# Binding a strand and a helix on a STAS domain-containing protein

The target is a STAS domain-containing protein from Propionibacteriales, and the sequence shown may be one domain of it. Its binding site combines an exposed β-strand with a neighboring helix.

Target sequence: MSEQDRRLWHVTLTVAGDTVEPMLLRGALSRLREERPFIDTVEFTQNSAELQFWDEGAAMLDVASLALRLWSEHRESAGLPNWETVGLEVVEKSVRDTRGGVRSDQLTAPAPHPFHL

The starting design is a 77-residue minibinder: SPLSTFRIRADSEPAAIFLRLLKELDRLYRELKADGGNSRLRRRFREVLKAMEKTSEGEENLREVFRAIRDRYARDV

Co-folded model of the target and the binder:
């Protein structure tokens, strides 16, 4: 049997730590994404970043491994701070698509105004 | 059926510790795949897994994630 059970996952990695000037952080995050083109979207504040990407895998935890290594393995070459992982979400596409019909906006406080790459 | 959603936020001290332990567990797992006969790595891996179990005890979300981790890694270590 082949890998017919390969599933598509949406990954959200959140890192946070000490404050960095937003313009410097934008440059470093742009470098990271250029070096790792699988990174889809990047949002950040002065002290946090949220990276999103898609990956295929038979097991959710193998996909999570890529996310857990992403910052620590690549941040230094990009000039990014040594921030901690403070969030990890891995969601199968079929579940994410169903969840898109579920409102949750009323359950969250207004978000800070993040920067987008 | 296996989990289709995996979510941890470091919004509590146990969750923050659990995330750090998960990163360490992943690192040890990768090293064991490269050096499967290393008993010191295998012992450390089991120690981290046990620490994750303890850390997860107060939070159902962490317990659910821990069980998936243990089940996934039990056959490999």
């Amino acid at each position: 049997m082949s890998e017919q059970d390969r599933r598509l996952w949406h990954v959200t990695l959140t890192v946070a730590g000490d404050t960095v000037e937003p313009m410097l952080l934008r440059g470093a995050l742009s470098r990271l994404r250029e070096e790792r083109p699988f990174i889809d979207t990047v949002e950040f504040t002065q002290n946090s970043a949220e990276l999103q990407f898609w990956d295929e895998g038979a097991a959710m935890l193998d996909v999570a491994s890529l996310a857990l290594r992403l910052w620590s393995e690549h941040r230094e070459s990009a000039g990014l701070p040594n921030w901690e992982t403070v969030g990890l979400e891995v969601v199968e596409k079929s579940v994410r698509d169903t969840r898109g019909g579920v409102r949750s906006d009323q359950l969250t406080a207004p978000a800070p105004h993040p920067f987008h790459l | 059926s296996p989990l289709s959603t995996f979510r941890i936020r470091a919004d509590s001290e146990p969750a923050a510790i659990f995330l750090r332990l998960l990163k360490e567990l992943d690192r040890l797992y990768r090293e064991l795949k490269a050096d499967g006969g290393n008993s010191r790595l295998r012992r450390r891996f089991r120690e981290v897994l046990k620490a994750m179990e303890k850390t997860s005890e107060g939070e159902e979300n962490l317990r659910e994630v821990f069980r998936a981790i243990r089940d996934r890694y039990a056959r490999d270590v």

The binder's first strand pairs with target residues Val86 to Glu92, while its first and third helices meet the target helix that bears Leu61, Ser65, Leu68 and Arg69. All structures and binding outcomes here come from computation, and none is a measurement. Each design applies swaps to the incumbent, the best binder so far, and is compared with it.

## 1. S4A/R7L/A10Q/R30Q

The calculation strongly disfavors S4A/R7L/A10Q/R30Q. Binder positions 4 and 10 keep their backbone hydrogen bonds to target Glu92 and Val86, but Leu7 cannot continue arginine's salt bridge to target Glu89. Gln30 removes a positive charge beside target Arg69. The lost bridge or added bulk at position 10 may be costly, though neither is isolated.

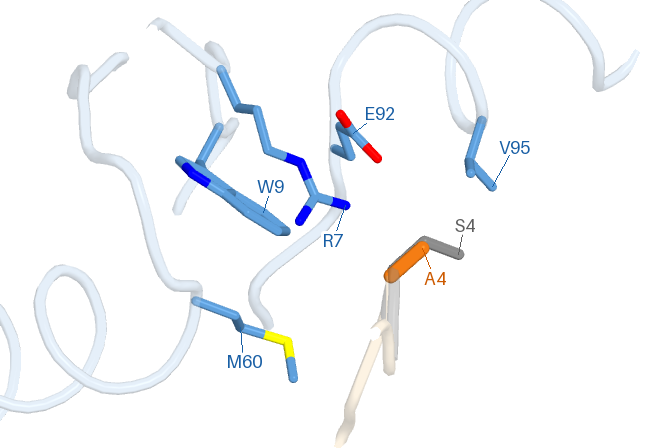
S4A is shown near target Glu92 and Val95, with the old side chain gray, the new one orange and target residues blue. Only one of the repeated predictions is pictured each time, with dashes for its possible hydrogen bonds; a bond that most other predictions lack is treated as absent in the text.

## 2. T5I/I8Y/R9Q/R30Q

T5I/I8Y/R9Q/R30Q is heavily disfavored, and no reliable bound arrangement emerges. Three swaps fall in the binder's pairing strand, where Ile8 hydrogen-bonds through its backbone to target Leu88. A bulky tyrosine might disturb that strand, but there are no new contacts to confirm this.

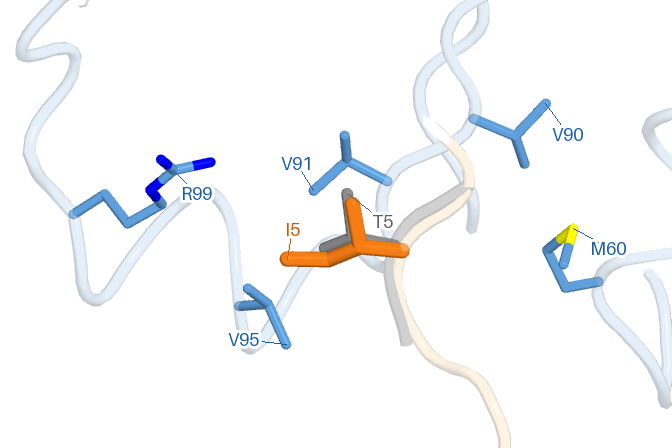
T5I is shown with target Met60, Val90, Val91, Val95 and Arg99.

## 3. S4T

With S4T, the calculation shows no clear preference. Threonine retains the backbone bond to target Glu92 and, being larger by a methyl group, reaches target Val95. The extra contact apparently adds little.

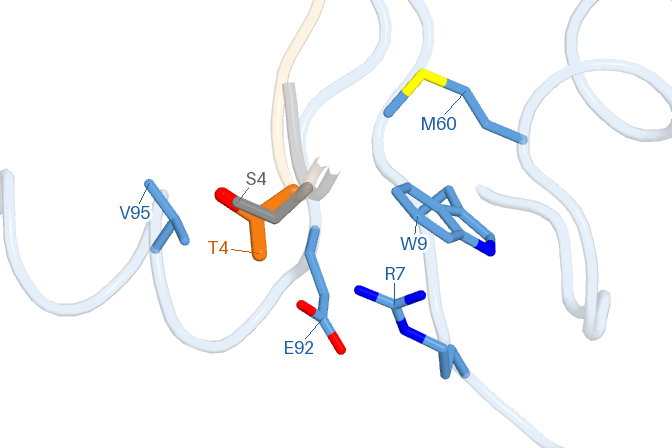
S4T is shown near target Met60, Glu92 and Val95.

## 4. T5E

T5E is favored by the calculation and becomes the incumbent. Binder Thr5 only grazes the target, whereas the longer glutamate rests against target Val91 and forms a salt bridge with target Arg99. Better packing, charge pairing or both could explain the predicted gain.

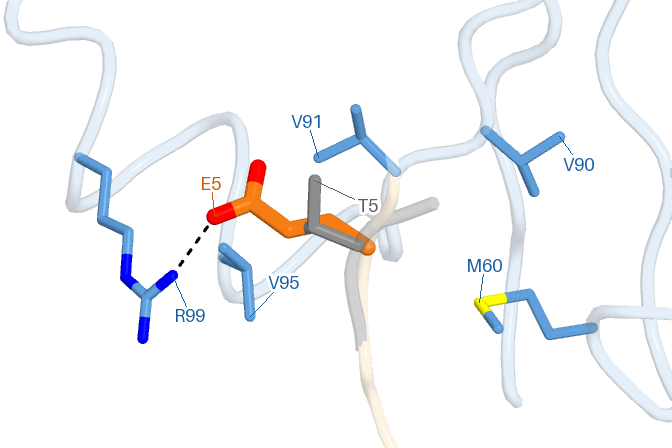
T5E is shown near target Val91 and Arg99.

## 5. L3F/S4G/R7A/D26S

The calculation disfavors L3F/S4G/R7A/D26S. Binder Phe3 gives up leucine's packing against target Met60, Ala7 loses the bridge to target Glu89, and Ser26 lacks aspartate's hydrogen bond to target Ser65. Gly4 preserves its backbone bond. Small losses may be accumulating.

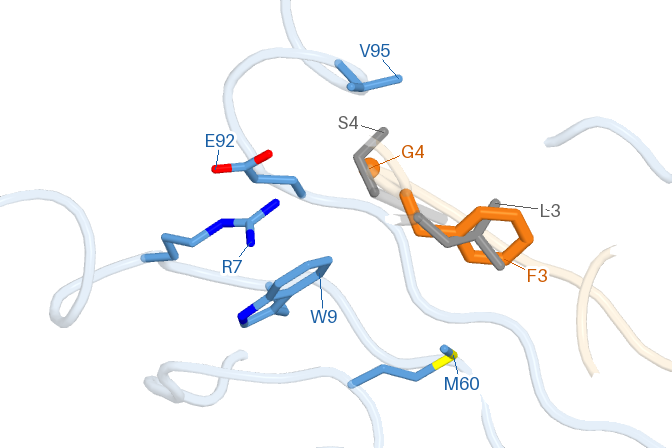
S4G and L3F are shown near target Trp9, Met60 and Glu92.

## 6. D26E

D26E is neither favored nor disfavored. The longer acid still hydrogen-bonds to target Ser65, and adds packing on target Leu68 and Arg69 and a salt bridge to the latter. Elsewhere, binder Arg7 loses its bridge to target Glu89, so gains and losses may cancel.

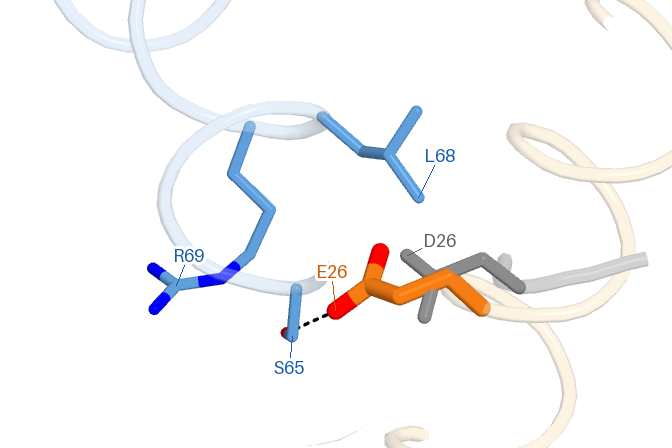
D26E is shown with target Ser65, Leu68 and Arg69.

## 7. S4T

Tried on the incumbent bearing Glu5, S4T again leaves the prediction level. Threonine touches target Val95 and keeps the backbone bond to target Glu92, just as before. Serine stays.

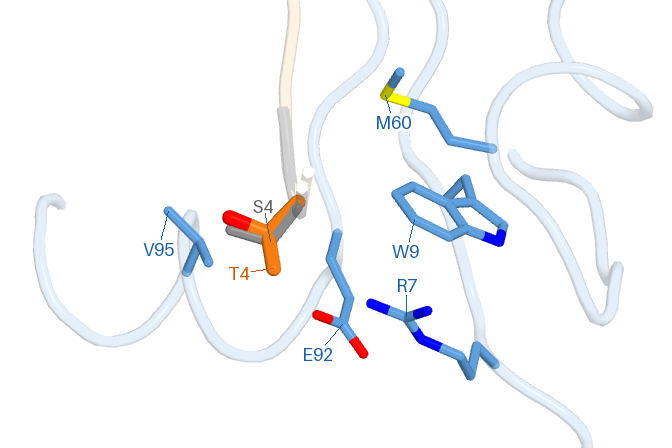
S4T is shown beside target Glu92 and Val95.

## 8. I8A/R9I/A10Y/D26S

I8A/R9I/A10Y/D26S is sharply disfavored, with the binder's placement left uncertain. In the incumbent, binder Ile8 and Ala10 pair with target Leu88 and Val86, Arg9 bridges to target Glu89, and Asp26 bonds to target Ser65. Changing three consecutive residues may unsettle the strand pairing, although no single swap can be blamed.

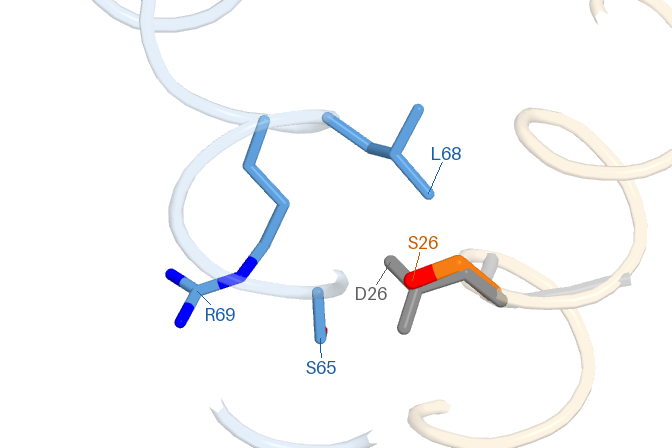
D26S, overlaid on the earlier design's pose, is shown with target Ser65, Leu68 and Arg69.

## 9. L3M/E5A/R7K/R30K

The calculation is indifferent to L3M/E5A/R7K/R30K. Binder Met3 still covers target Met60, and Lys30 adds a hydrogen bond to target Ser65. Ala5 and Lys7 keep their packing on target Val91 and Glu89 but form no salt bridges. Those bridges therefore seem dispensable in this combination.

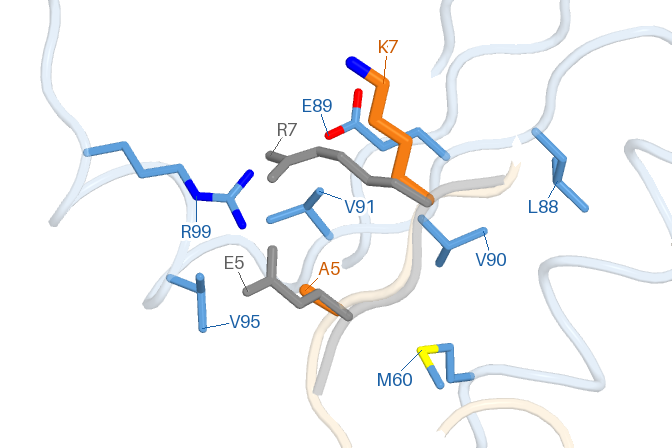
E5A and R7K are shown near target Glu89, Val91 and Arg99.

## 10. F6L/R9D/L22F/R72Y

F6L/R9D/L22F/R72Y is favored, and all four swaps pass into the new incumbent. Binder Leu6 holds target Met60 and Leu88 but gives up phenylalanine's contacts with Leu61, Ala64 and Val90, keeping the backbone bond to the last. Binder Phe22 reaches target Leu61 as well as Leu68. Tyr72 stays on target Leu61 and replaces arginine's salt bridge to target Asp62 with packing and a hydrogen bond. Asp9 loses the bridge to target Glu89.

Aromatic rings may cover the helix's exposed leucines more effectively, but the credit belongs to the whole set.

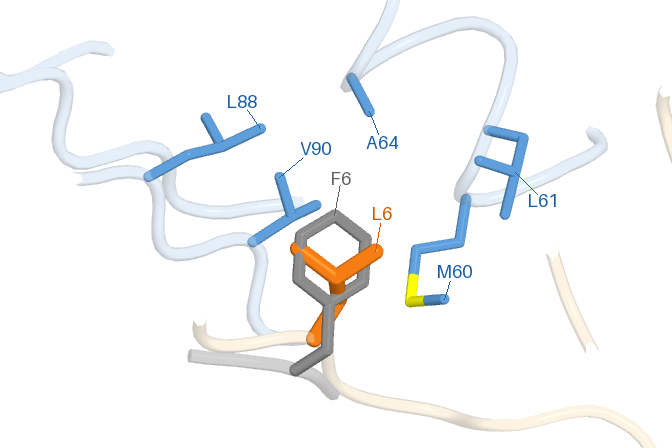
F6L is shown with target Met60, Leu61, Ala64, Leu88 and Val90.

## 11. R20N

R20N makes no appreciable difference to the calculation. Binder Arg20 only brushes target Glu84, and asparagine is similarly marginal beside Glu84 and Thr85, as suits a position on the rim.

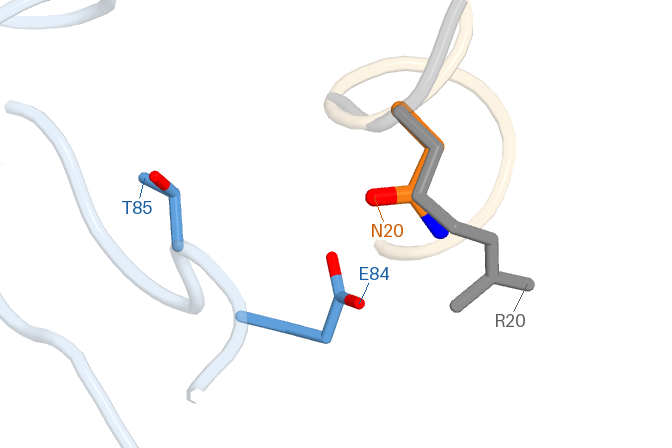
R20N is shown with target Glu84 and Thr85.

## 12. L3M/D9P/D26G/R30Y

The calculation rates L3M/D9P/D26G/R30Y on a par with the incumbent. Binder Met3 keeps target Met60, while Pro9 remains peripheral. Gly26 forfeits the hydrogen bond to target Ser65 and a salt bridge to target Arg69, and Tyr30 makes no lasting contact. Removing the repulsion between binder Arg30 and target Arg69 may compensate, as may new packing by binder Ala16 and Leu19 on the target strand.

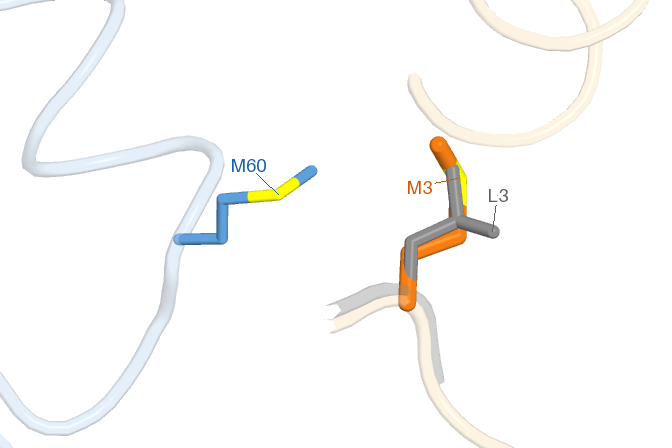
L3M is shown with target Met60.

## 13. P14A/K23Q/E31A/E59D

Neither gain nor loss is computed for P14A/K23Q/E31A/E59D. Binder positions 14, 31 and 59 have no stable target contact before or after. Gln23, replacing a loosely engaged lysine, packs against target Leu68 and hydrogen-bonds to its backbone and to target Thr85. Binder Phe22 and Tyr73 meanwhile leave target Leu61, perhaps offsetting this.

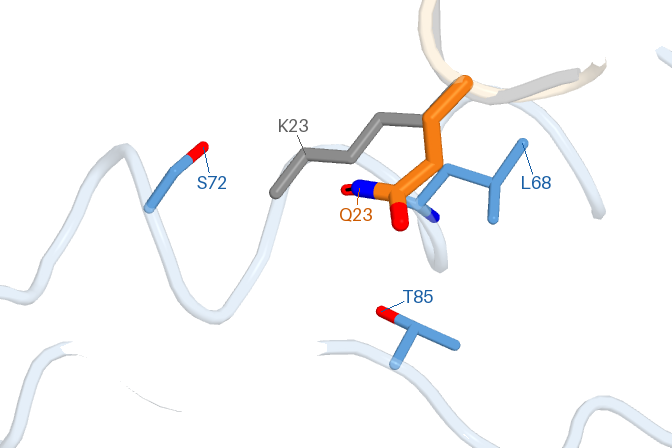
K23Q is shown with target Leu68, Ser72 and Thr85.

## 14. E5V

E5V ties with the incumbent in the calculation. Valine keeps the packing on target Val91 without the bridge to target Arg99. Together with the alanine variant, this suggests that position 5 needs no charge.

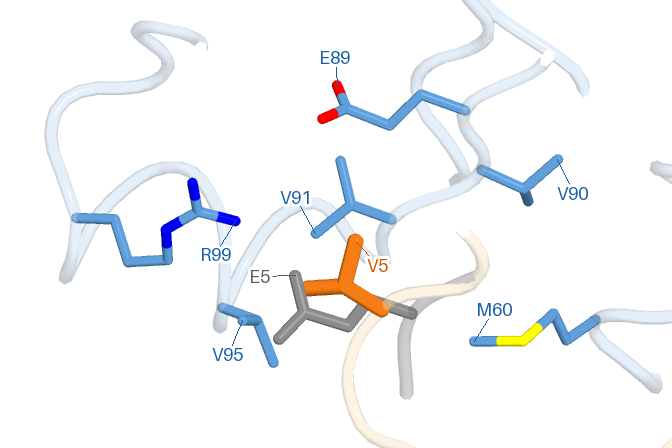
E5V is shown near target Val91 and Arg99.

## 15. E5Q/L6A/A10R/R30S

By a wide margin, E5Q/L6A/A10R/R30S is disfavored. Binder Gln5 trades the salt bridge to target Arg99 for a hydrogen bond, and Ser30 nearly loses touch with target Arg69. Ala6 no longer reaches target Leu88, while Arg10 keeps alanine's contacts with target Val86. Since positions 5 and 30 have tolerated other changes, the likelier causes are a hydrophobic gap at 6 and bulk at 10.

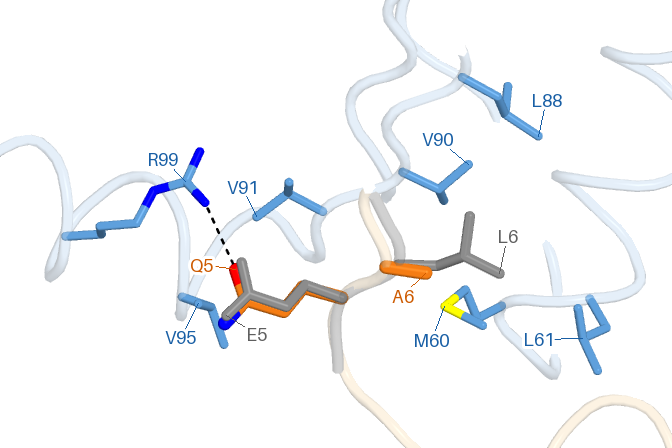
L6A and E5Q are shown near target Met60, Leu88, Val91 and Arg99.

## 16. L19Y

The single swap L19Y is strongly disfavored by the calculation. Binder Leu19 lies against target Thr85, Val86 and Gly87. Tyrosine keeps these, adds target Leu68 and Leu88, and hydrogen-bonds to the Leu88 backbone. The added contacts do not explain the loss. One inference is that a large ring with a polar tip crowds a space suited to leucine, beside the paired strands.

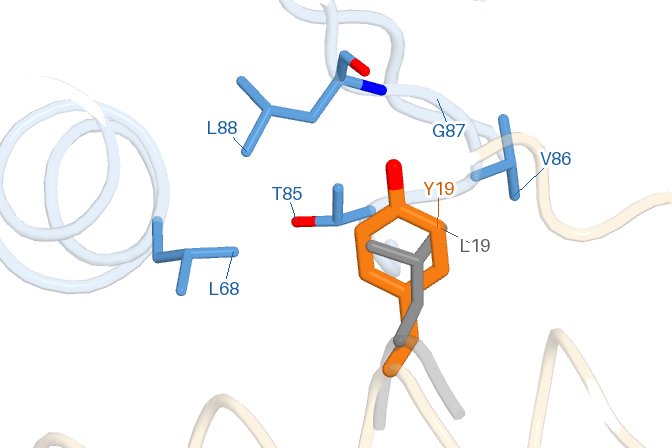
L19Y is shown with target Leu68, Thr85, Val86, Gly87 and Leu88.

## 17. L6V/R7Q/D26S/Y73Q

L6V/R7Q/D26S/Y73Q is also markedly disfavored. Binder Val6, like alanine, falls short of target Leu88. Gln7 loses the bridge to target Glu89, and Ser26 loses the polar links to target Ser65 and Arg69. Gln73 stays against target Leu61 and gains hydrogen bonds to its backbone and to Ser65. The recurring loss of Leu88 packing implicates position 6 without isolating it.

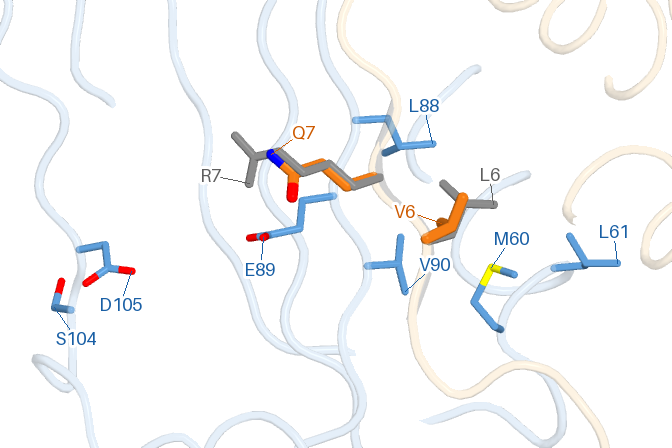
L6V and R7Q are shown near target Met60, Leu88 and Glu89.

## 18. Y73W

The calculation does not separate Y73W from the incumbent. Tryptophan extends the contact from target Leu61 to Ser65, but binder Phe22 leaves Leu61 and binder Tyr72 lets go of target Asp62. The larger ring seems merely to redistribute the packing.

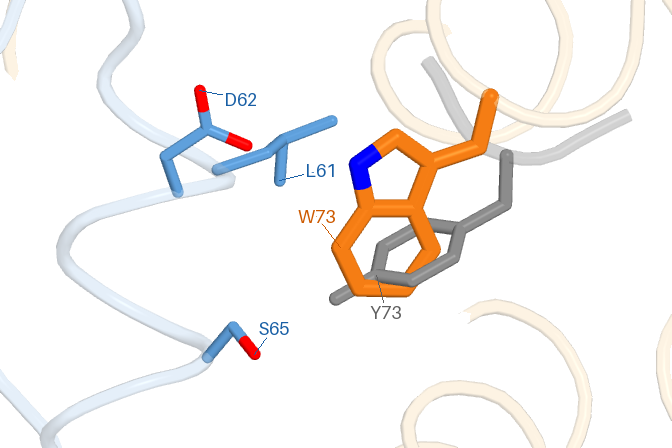
Y73W is shown with target Leu61, Asp62 and Ser65.

## 19. L3F

On its own, L3F leaves the computed outcome essentially unchanged. Leucine's packing on target Met60 gives way to a backbone hydrogen bond with target Arg7. This swap alone is thus unlikely to account for the loss in design 5.

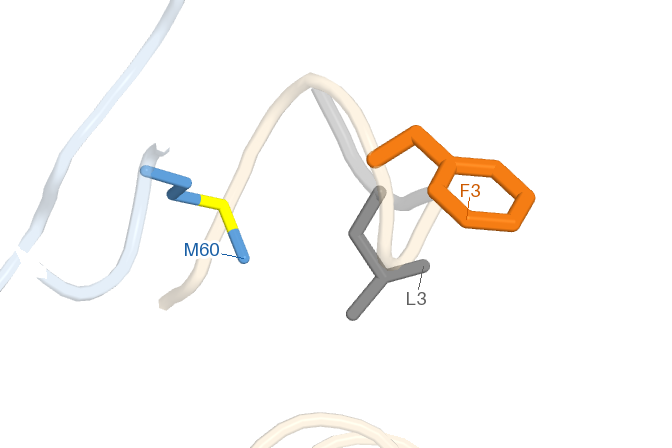
L3F is shown with target Met60.

## What the target wants

The best design overall is design 10, which carries T5E/F6L/R9D/L22F/R72Y. The calculation favors it over the start and predicts its interface with confidence.

Final sequence: SPLSELRIDADSEPAAIFLRLFKELDRLYRELKADGGNSRLRRRFREVLKAMEKTSEGEENLREVFRAIRDYYARDV

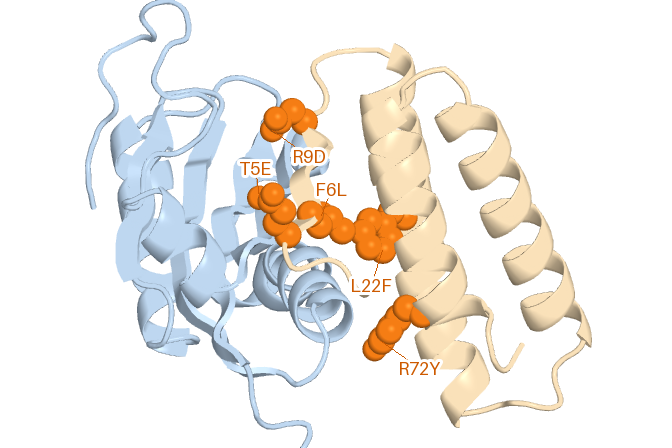
The final complex is shown with the target pale blue, the binder pale orange and the side chains changed from the start as orange spheres.

The predictions favor a binder strand whose positions 4, 6, 8 and 10 pair through the backbone with target Glu92, Val90, Leu88 and Val86. Position 6 appears to need a hydrophobic side chain long enough to reach target Leu88, as leucine and phenylalanine do. At position 5, glutamate is favored over threonine, but valine does about as well and shares its packing on target Val91.

Beside that strand, the predictions favor leucine over tyrosine at binder position 19. The best design covers target Leu61 with the aromatic Phe22, Tyr72 and Tyr73, with Phe22 also reaching target Leu68. Binder Arg7 and Asp26 complement target Glu89 and Arg69, though each can be replaced in some combinations. Positions 3 and 20 accept the swaps tested singly.

The clearest swap to avoid is L19Y. Shrinking position 6 to alanine or valine, replacing Ile8 and enlarging Ala10 also appear only in strongly disfavored designs, though always alongside other swaps. Throughout, additional contacts alone do not ensure better predicted binding.